The surface this antibody covered on its target, a DsrH-like protein from an unclassified Methanothrix, consisted mainly of a helix, the loop leading out of it and a short strand at the C-terminus. It offered a mix of hydrophobic side chains, charged groups and exposed backbone. Nothing was measured in a lab: every structure and outcome here was computed.

The target sequence: MEQDRQLHSDAKGPRVDVFLLTKPPFSERARFCMRLISLSENAVLYLAGDGVYMLLEEALEDLPLNRIVACQEDLEARGVQAKDKTVVLVDFYERLVDDAMNEENKLYAF

The starting antibody Fv: VH: QVQLQQSGPDVVRPGVSVKISCKGSGYDIENSLMHWVKQSHAKSLEWIGVILVVVGWTKYNQKFKGKAAITVDKSSSTAYLELARLTSEDSAIYYCASLDLVIREHYWGQGTSVTVSS VL: DIVLTQSPATLSVTPGDSVSLSCRASQTINNNLHWYQQKSHESPRLLIKYADTLDSGIPSRFSGSGSGTDFTLSINSVETEDFGMYFCQQFNRYPYTFGAGTKLELK

Backbone model:
């Protein structure tokens, strides 16, 4: 529908740590991911695969996240509904890669 | 020392398929965006597509859908480009190129020549 | 698709000259542009990232500038090893695209 490629309007703005979580809540990878997010000044969380189950966890609301992005296909496959403040994308990985291509950003995959 | 080592040249007949390999060493290929690029004898460069290695997600240039397939074997640190039903228009040099998304370094393979000859 | 137009097609110079190569995009690509050098029978070599950032190991006589639609690669005091093809490449929108190149050759 929309090729809403958000060009990096603040390409020289603060660095954003981009977190990709594909493992379920309470896995070692998810716990490590959440700990790193809590130490980040500017974090964006991308949820795919079993990582979308994090949207059911109250602890997610306590994390210092600028944005949460979720893969529509993975939400639908698992029957998880996103709530307000979560961006749901059909072109999830295209957006993830666009964010990772910003030279100021780093991608951390879990 | 980081290297992307591609398979050697292929001379093939029209209508067959070819599979080009790109083996990474000296870094963790899993952290990569791996691109494939075609350079025809007119020296034009065309982006074929990309794979996000950690999850296997691919995106193709529409011109190459149905022609090209990008895959990766993480255990051998090798990416592949398969080209189907070759014609003379597929004769070119094919490059793999990597961006490591953690350390932000770029690497290019040496290129693989494919010649389609009757 | 975003078209990148490089000019001139060929630039004939003497070592020691300073030159500028142009790349113009058919629509804004912000700073999402790389410059590559390609010598005969070699793979492309990344020179400039994100329009203006020198890649590691690239000599400081190379520089890049521009944003939006107009981009310039500059070479201060061309050396004999600099002759070859120069391509710009955008990664602002899929499909990623390349310019047709500028050939830098000995006069």
């Amino acid at each position: 529908m929309e090729q809403d490629r958000q060009l990096h309007s603040d390409a020289k703005g603060p660095r954003v740590d981009v977190f990709l979580l594909t493992k379920p809540p309470f896995s070692e990878r998810a716990r490590f991911c959440m700990r790193l997010i809590s130490l980040s000044e500017n974090a964006v969380l991308y949820l795919a695969g079993d990582g979308v189950y994090m949207l059911l966890e109250e602890a997610l609301e306590d994390l210092p996240l600028n944005r949460i992005v979720a893969c529509q296909e993975d939400l639908e496959a698992r029957g998880v509904q996103a709530k307000d403040k979560t961006v749901v994308l059909v072109d999830f990985y295209e957006r993830l890669v666009d964010d990772a291509m910003n030279e100021e950003n780093k991608l951390y995959a879990f | 020392q980081v290297q992307l080592q591609q398979s050697g040249p292929d001379v093939v007949r029209p209508g067959v398929s070819v599979k080009i390999s790109c083996k990474g060493s000296g870094y963790d290929i899993e952290n990569s965006l791996m691109h494939w690029v075609k350079q025809s004898h007119a020296k034009s460069l065309e982006w074929i597509g990309v794979i996000l290695v950690v999850v296997g997600w691919t995106k193709y240039n529409q011109k190459f859908k149905g022609k090209a397939a990008i895959t990766v074997d993480k255990s051998s640190s090798t990416a592949y480009l398969e080209l189907a039903r070759l014609t003379s228009e597929d004769s070119a040099i094919y490059y793999c190129a990597s961006l490591d998304l953690v350390i932000r370094e770029h690497y290019w393979g040496q290129g693989t020549s494919v010649t389609v000859s009757s | 698709d975003i078209v990148l137009t490089q000019s001139p097609a060929t630039l004939s110079v003497t070592p020691g000259d300073s030159v500028s190569l142009s790349c113009r995009a058919s629509q804004t690509i912000n700073n999402n542009l790389h410059w590559y050098q390609q010598k005969s029978h070699e793979s492309p070599r990344l020179l400039i990232k994100y329009a203006d950032t020198l890649d590691s190991g690239i000599p400081s006589r190379f520089s890049g500038s521009g944003s939006g639609t107009d981009f310039t690669l500059s070479i201060n005091s061309v050396e004999t090893e600099d002759f070859g093809m120069y391509f710009c490449q955008q990664f602002n929108r899929y499909p990623y695209t390349f310019g047709a190149g500028t050939k830098l050759e000995l006069k």

Residues are numbered sequentially along each chain, not by an antibody numbering scheme. At the start, heavy-chain L33, V55, W57 and L99 lay along the target helix, together covering Y93, E94, V97 and M101, and heavy-chain K59 formed a salt bridge with target E94. Heavy-chain V54 and L101 reached the strand, while light-chain Y50 and F91 met target M101. Each round mutated the working design, meaning the best one so far.

Round 1 paired light-chain T28S in CDR-L1 with light-chain N92F in CDR-L3, and predicted binding was essentially unchanged. Neither threonine nor serine at position 28 engaged the target. The asparagine had only grazed target R5 and L7, and the phenylalanine found no lasting partner, so there was little to gain or lose. The starting sequence remained the working design.

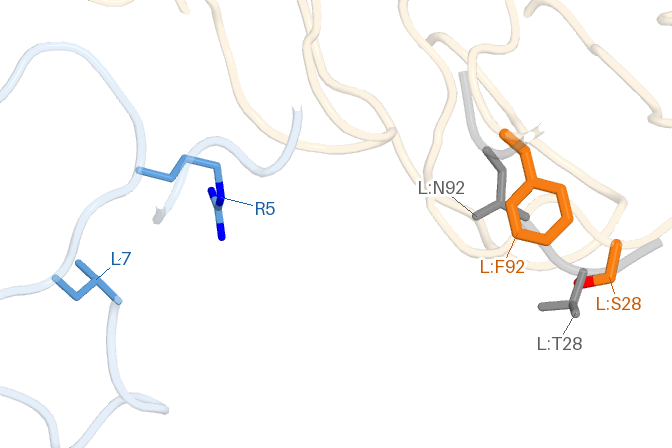
Light-chain N92F and T28S are shown with target R5 and L7, with old side chains in gray, new ones in orange and target residues in blue. The close-ups each come from a single predicted structure, whose polar contacts are dashed; the text counts only contacts that most of the models share.

In round 2, heavy-chain R104K in CDR-H3 was computed to be favorable. The arginine had hydrogen-bonded to the backbone of target A100. Lysine kept that bond, added others to the backbone of target N102 and N105, and rested against E103. Backbone carbonyls are often left exposed where a helix ends, and lysine's compact charged tip probably fitted among them better than arginine's broad, flat one. The mutation joined the working design.

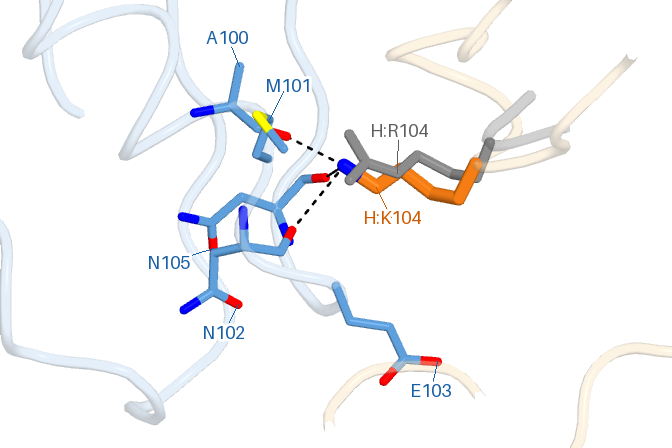
Heavy-chain R104K is shown with target A100, M101, N102, E103 and N105.

Round 3 tried heavy-chain V102I, also in CDR-H3, which scored about level with the working design. Both side chains merely brushed target K106 and L107 on the strand. The extra carbon bought no new contact, and valine stayed.

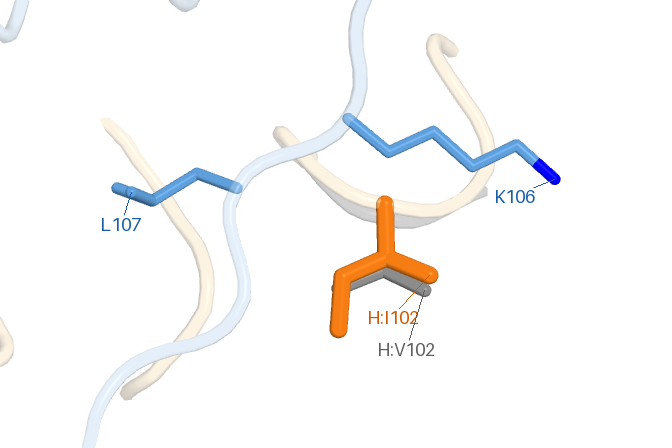
Heavy-chain V102I is shown beside target K106 and L107.

With heavy-chain L33E in CDR-H1, the mutation of round 4, predicted affinity was much lower. Leucine had sat snugly against target V97 and M101, whereas glutamate hardly engaged either. A carboxylate facing these hydrophobic residues would give up water without gaining a partner, a likely reason for the loss. Leucine was retained.

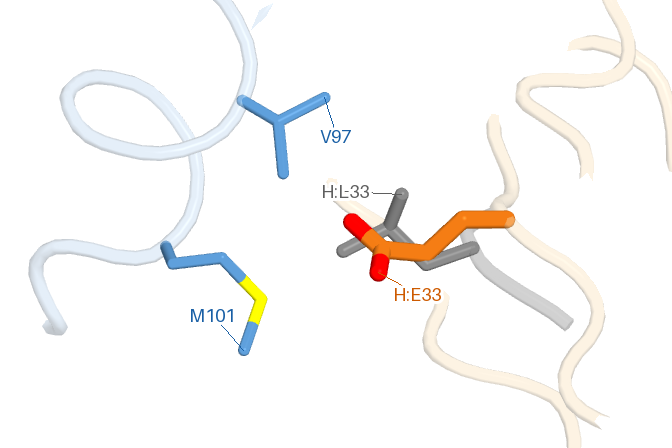
Heavy-chain L33E is shown with target V97 and M101.

Round 5 made heavy-chain K104G, and predicted binding was reduced. Glycine has no side chain to reach across, so the hydrogen bonds to target A100, N102 and N105 disappeared along with the packing against E103. This supported the idea that lysine contributed through contacts of its own, and it stayed in place.

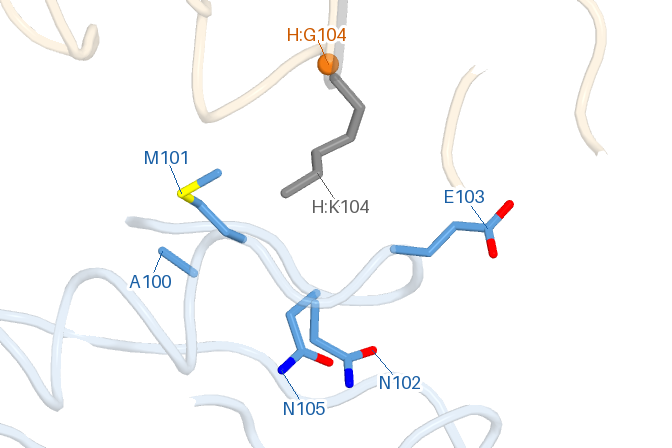
Heavy-chain K104G is shown with target A100 through E103 and N105.

Round 6 combined light-chain N30G and N31T in CDR-L1, leaving predicted affinity about the same. Position 30 had no stable contact before or after. At position 31, a faint touch on target A11 gave way to a hydrogen bond with target D10. An exposed hydrogen bond often just replaces one with water, which may be why it added nothing evident. Neither mutation was kept.

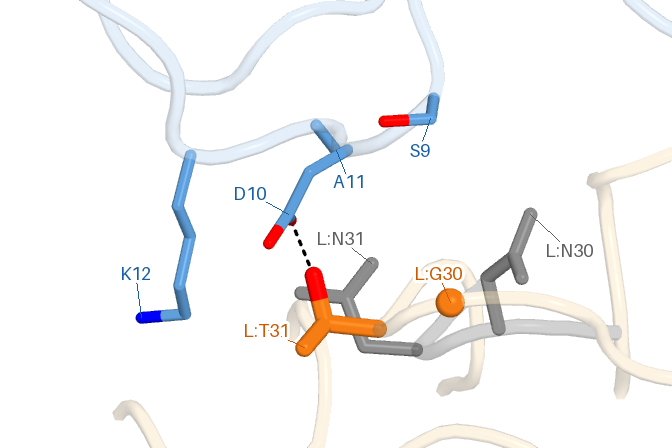
Light-chain N30G and N31T are shown with target S9, D10, A11 and K12.

In round 7, heavy-chain L99R in CDR-H3 and light-chain K49H in the framework together scored below the working design and were dropped. Arginine pressed more closely on target M101 than the leucine, which by now only skimmed it. Histidine, however, lost the salt bridge that lysine had made with target E103. Either that loss or the new charge beside a methionine could have been responsible.

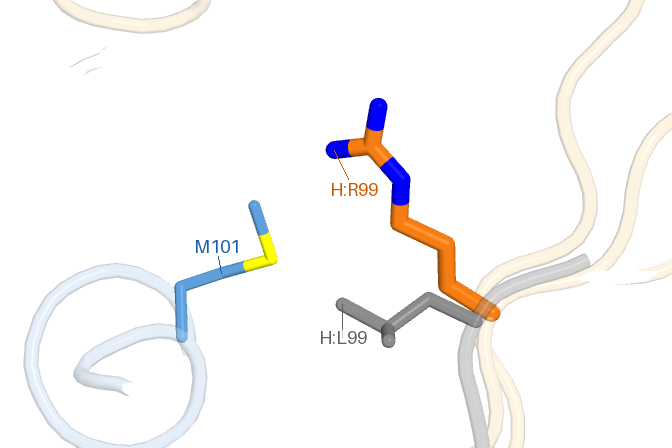
Heavy-chain L99R is shown next to target M101.

Round 8 introduced light-chain R93W in CDR-L3, which was computed to be neutral. Tryptophan lay against target R5, which the arginine had scarcely reached. More contact with this N-terminal stretch apparently counted for little, and the working design stood.

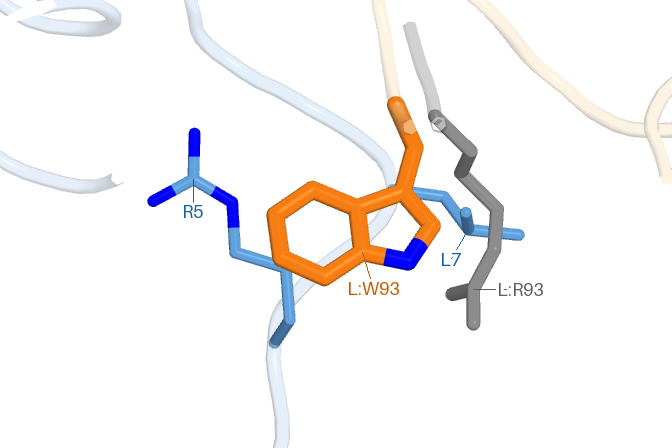
Light-chain R93W is shown with target R5 and L7.

Round 9 brought heavy-chain L101Y in CDR-H3 and light-chain F91W in CDR-L3, with no clear change in predicted binding. Tyrosine preserved the packing and the backbone-to-backbone hydrogen bond with target L107, but gave up leucine's contacts with target A100 and M101. Tryptophan stayed on target M101 and extended to N102. Nearby, heavy-chain H35 gained contact with target M101, and heavy-chain K104 with target N105. Gains and losses may have cancelled, and the pair was not adopted.

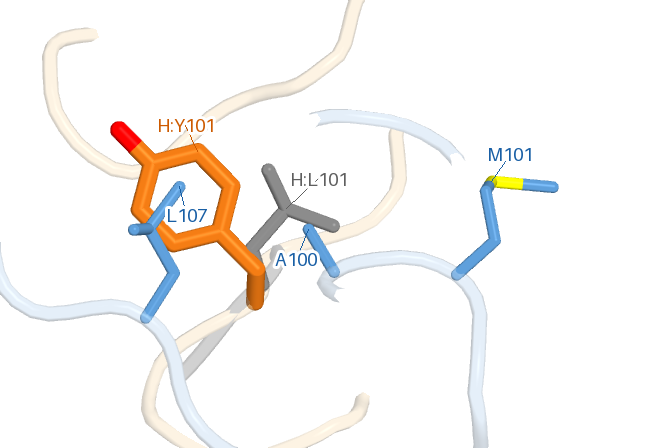
Heavy-chain L101Y is shown with target A100, M101 and L107.

Round 10 tested light-chain N30G alone, and predicted affinity held about steady. As in round 6, neither residue made a persistent contact with the target, so the side chain seemed dispensable. The working design kept its asparagine.

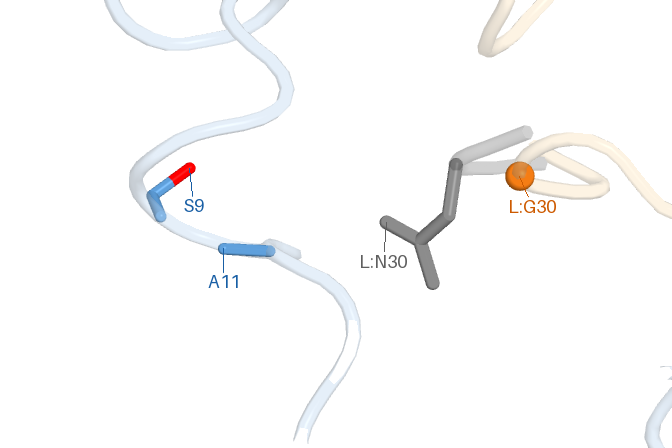
Light-chain N30G is shown with target S9 and A11.

In round 11, heavy-chain L52R in CDR-H2 and heavy-chain L101I were computed to be strongly unfavorable, and both were discarded. The antibody docked differently. Leucine 52 had lightly touched a hydrophobic patch of target Y93, L96, V97 and L107, but arginine instead bonded to the backbone of target D98 and leaned on N102. Isoleucine 101 lay against target R95, having lost the hold on A100, M101 and L107. A long, charged side chain may not have fitted the hydrophobic patch, although the branched isoleucine could also have contributed.

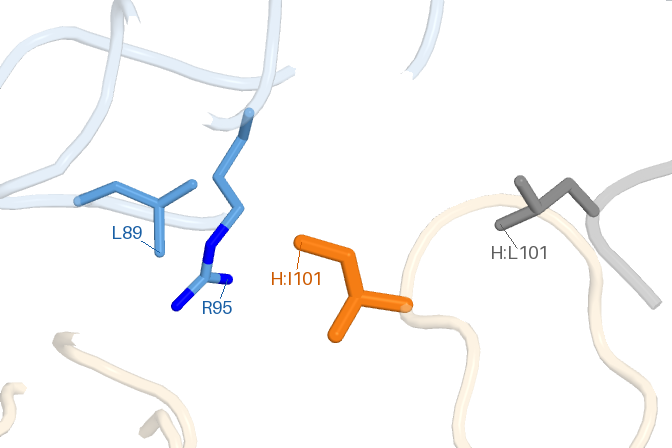
Heavy-chain L101I is shown with target L89 and R95, with the old binder laid onto the new pose.

Round 12 joined heavy-chain L33I with heavy-chain L52Q and scored far below the working design. Isoleucine held on to target V97 but not M101, glutamine made no lasting contact with the hydrophobic patch, and heavy-chain V54 came away from target A109. Thinner hydrophobic packing was a plausible cause, though this round alone could not divide the blame. Both leucines stayed.

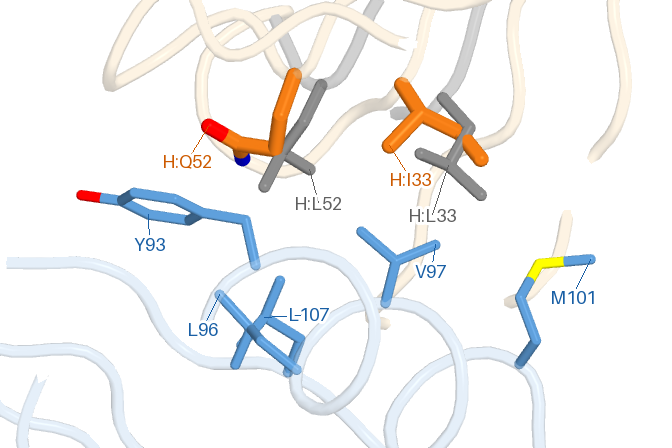
Heavy-chain L33I and L52Q are shown with target Y93, L96, V97, M101 and L107.

Round 13 made light-chain N31D in CDR-L1 and light-chain Y50H in CDR-L2, and predicted binding was roughly unchanged. Aspartate lost a marginal contact with target A11. Histidine still rested on target E103 but lacked tyrosine's hydrogen bond to the backbone of target M101, and the backbone bond between heavy-chain L101 and target L107 also went. The contacts did not explain why these losses were tolerated. The mutations were not carried forward.

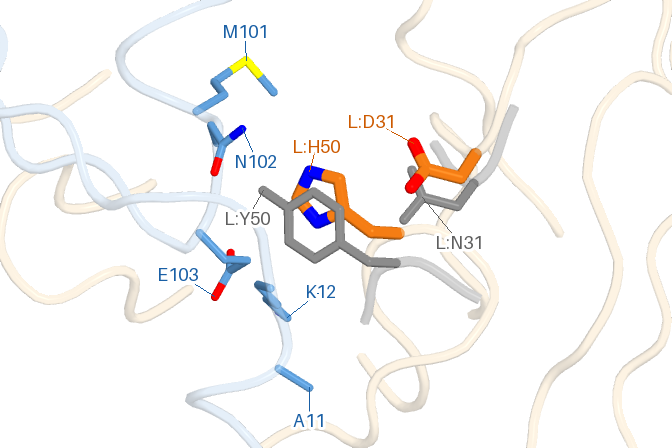
Light-chain Y50H and N31D are shown with target A11, K12, M101, N102 and E103.

In round 14, heavy-chain L33I by itself scored on a par with the working design and was not kept. This time isoleucine covered both target V97 and M101, as leucine did, so a hydrophobic residue of the same size seemed to serve. That pointed to heavy-chain L52Q, alone or in combination with L33I, as the source of the loss in round 12, despite the light contacts at position 52.

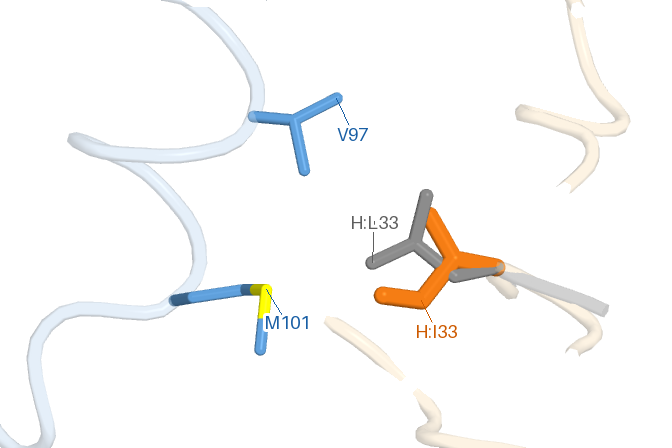
Heavy-chain L33I is shown with target V97 and M101.

Round 15 tried heavy-chain W57I in CDR-H2, and predicted binding was sharply reduced. Tryptophan had spanned target Y93, E94 and V97. Isoleucine reached only Y93 and V97, and the antibody shifted. Heavy-chain H35 and V50 now met target M101, and heavy-chain L52 met target L96. However, heavy-chain L33 left target V97, and heavy-chain K104 lost its bonds to target A100 and N102. The broad indole ring probably helped seat the antibody so that these other contacts lined up. Tryptophan remained.

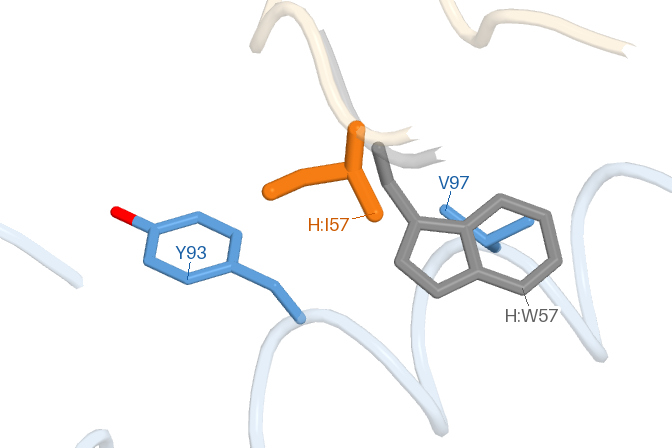
Heavy-chain W57I is shown with target Y93 and V97, with the old binder superimposed on the new pose.

For round 16, heavy-chain L101V and K104Y were made together, and predicted affinity was far lower. Valine still touched target A100 and L107, but lost M101 and the backbone bond to L107. Tyrosine lay along target M101, N102 and E103, trading lysine's hydrogen bonds for one to the M101 backbone, while light-chain Y50 lost its packing on target E103. Round 5 suggested that removing the lysine was part of the cost, but valine's share was unknown. Neither mutation was kept.

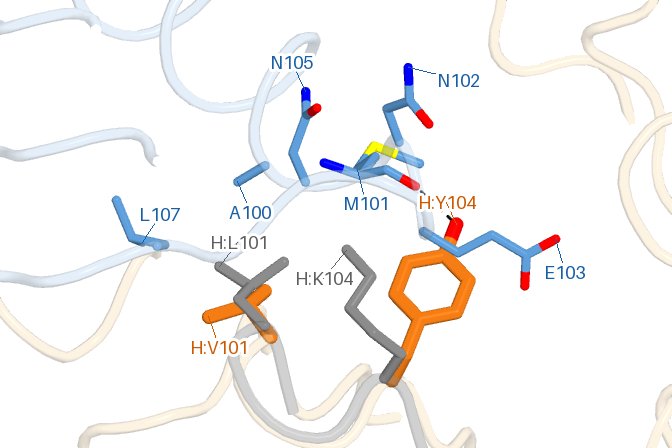
Heavy-chain K104Y and L101V are shown with target A100 through E103, N105 and L107.

Round 17 combined heavy-chain L99Q and V102T in CDR-H3, and predicted binding was improved. Glutamine, like leucine, only grazed target M101. Where valine had brushed the strand, threonine hydrogen-bonded to the backbone of target L107 and nestled against Y108. Threonine is close to valine in shape but carries a hydroxyl, which could explain why it engaged the strand when isoleucine had not, although neither mutation was tested alone. The gain came despite light-chain D52 now lying near target E103, another negative charge. Both mutations entered the working design.

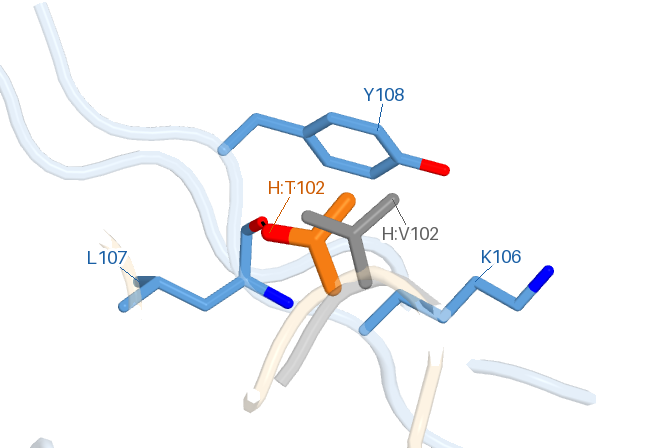
Heavy-chain V102T is shown with target K106, L107 and Y108.

The best design overall carried heavy-chain L99Q, V102T and R104K with an unaltered light chain. It scored far above the start, and its interface was predicted with confidence.

Its sequence: VH: QVQLQQSGPDVVRPGVSVKISCKGSGYDIENSLMHWVKQSHAKSLEWIGVILVVVGWTKYNQKFKGKAAITVDKSSSTAYLELARLTSEDSAIYYCASQDLTIKEHYWGQGTSVTVSS VL: DIVLTQSPATLSVTPGDSVSLSCRASQTINNNLHWYQQKSHESPRLLIKYADTLDSGIPSRFSGSGSGTDFTLSINSVETEDFGMYFCQQFNRYPYTFGAGTKLELK

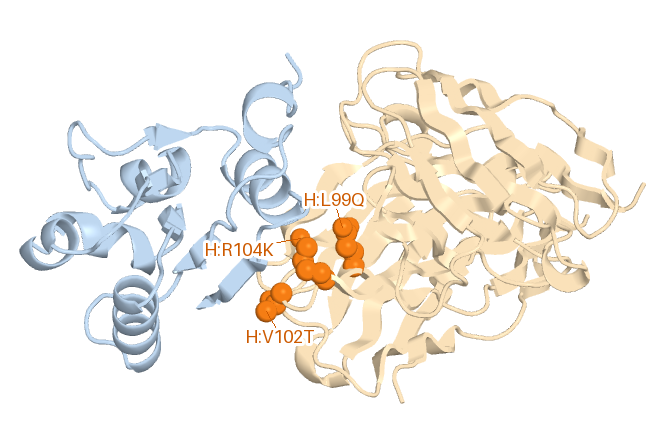
The whole final complex is shown with the target in pale blue, the binder in pale orange and the side chains that differ from the start as orange spheres.

Against this target, the predictions favored hydrophobic cover for the helix and polar partners for the backbone beyond it. On the helix, that meant a broad aromatic ring at heavy-chain 57 over target Y93, E94 and V97, leucine or isoleucine at heavy-chain 33 against target V97 and M101, and probably a nonpolar residue such as leucine at heavy-chain 52. Beyond it, they favored lysine at heavy-chain 104 for the backbone of target A100, N102 and N105, and threonine at heavy-chain 102 for the strand, accompanied by glutamine at 99. Heavy-chain 101 held target L107 as leucine, or as tyrosine alongside light-chain F91W.

The changes to avoid, by these predictions, were a negative charge at heavy-chain 33, a smaller aliphatic residue at 57 and loss of the lysine at 104. Polar residues at heavy-chain 52, valine or isoleucine at heavy-chain 101, and heavy-chain L99R with light-chain K49H were also suspect, though each appeared only in a paired mutation. The light-chain loops tolerated the substitutions tried, but extra contact with the target's N-terminal stretch brought no clear predicted gain.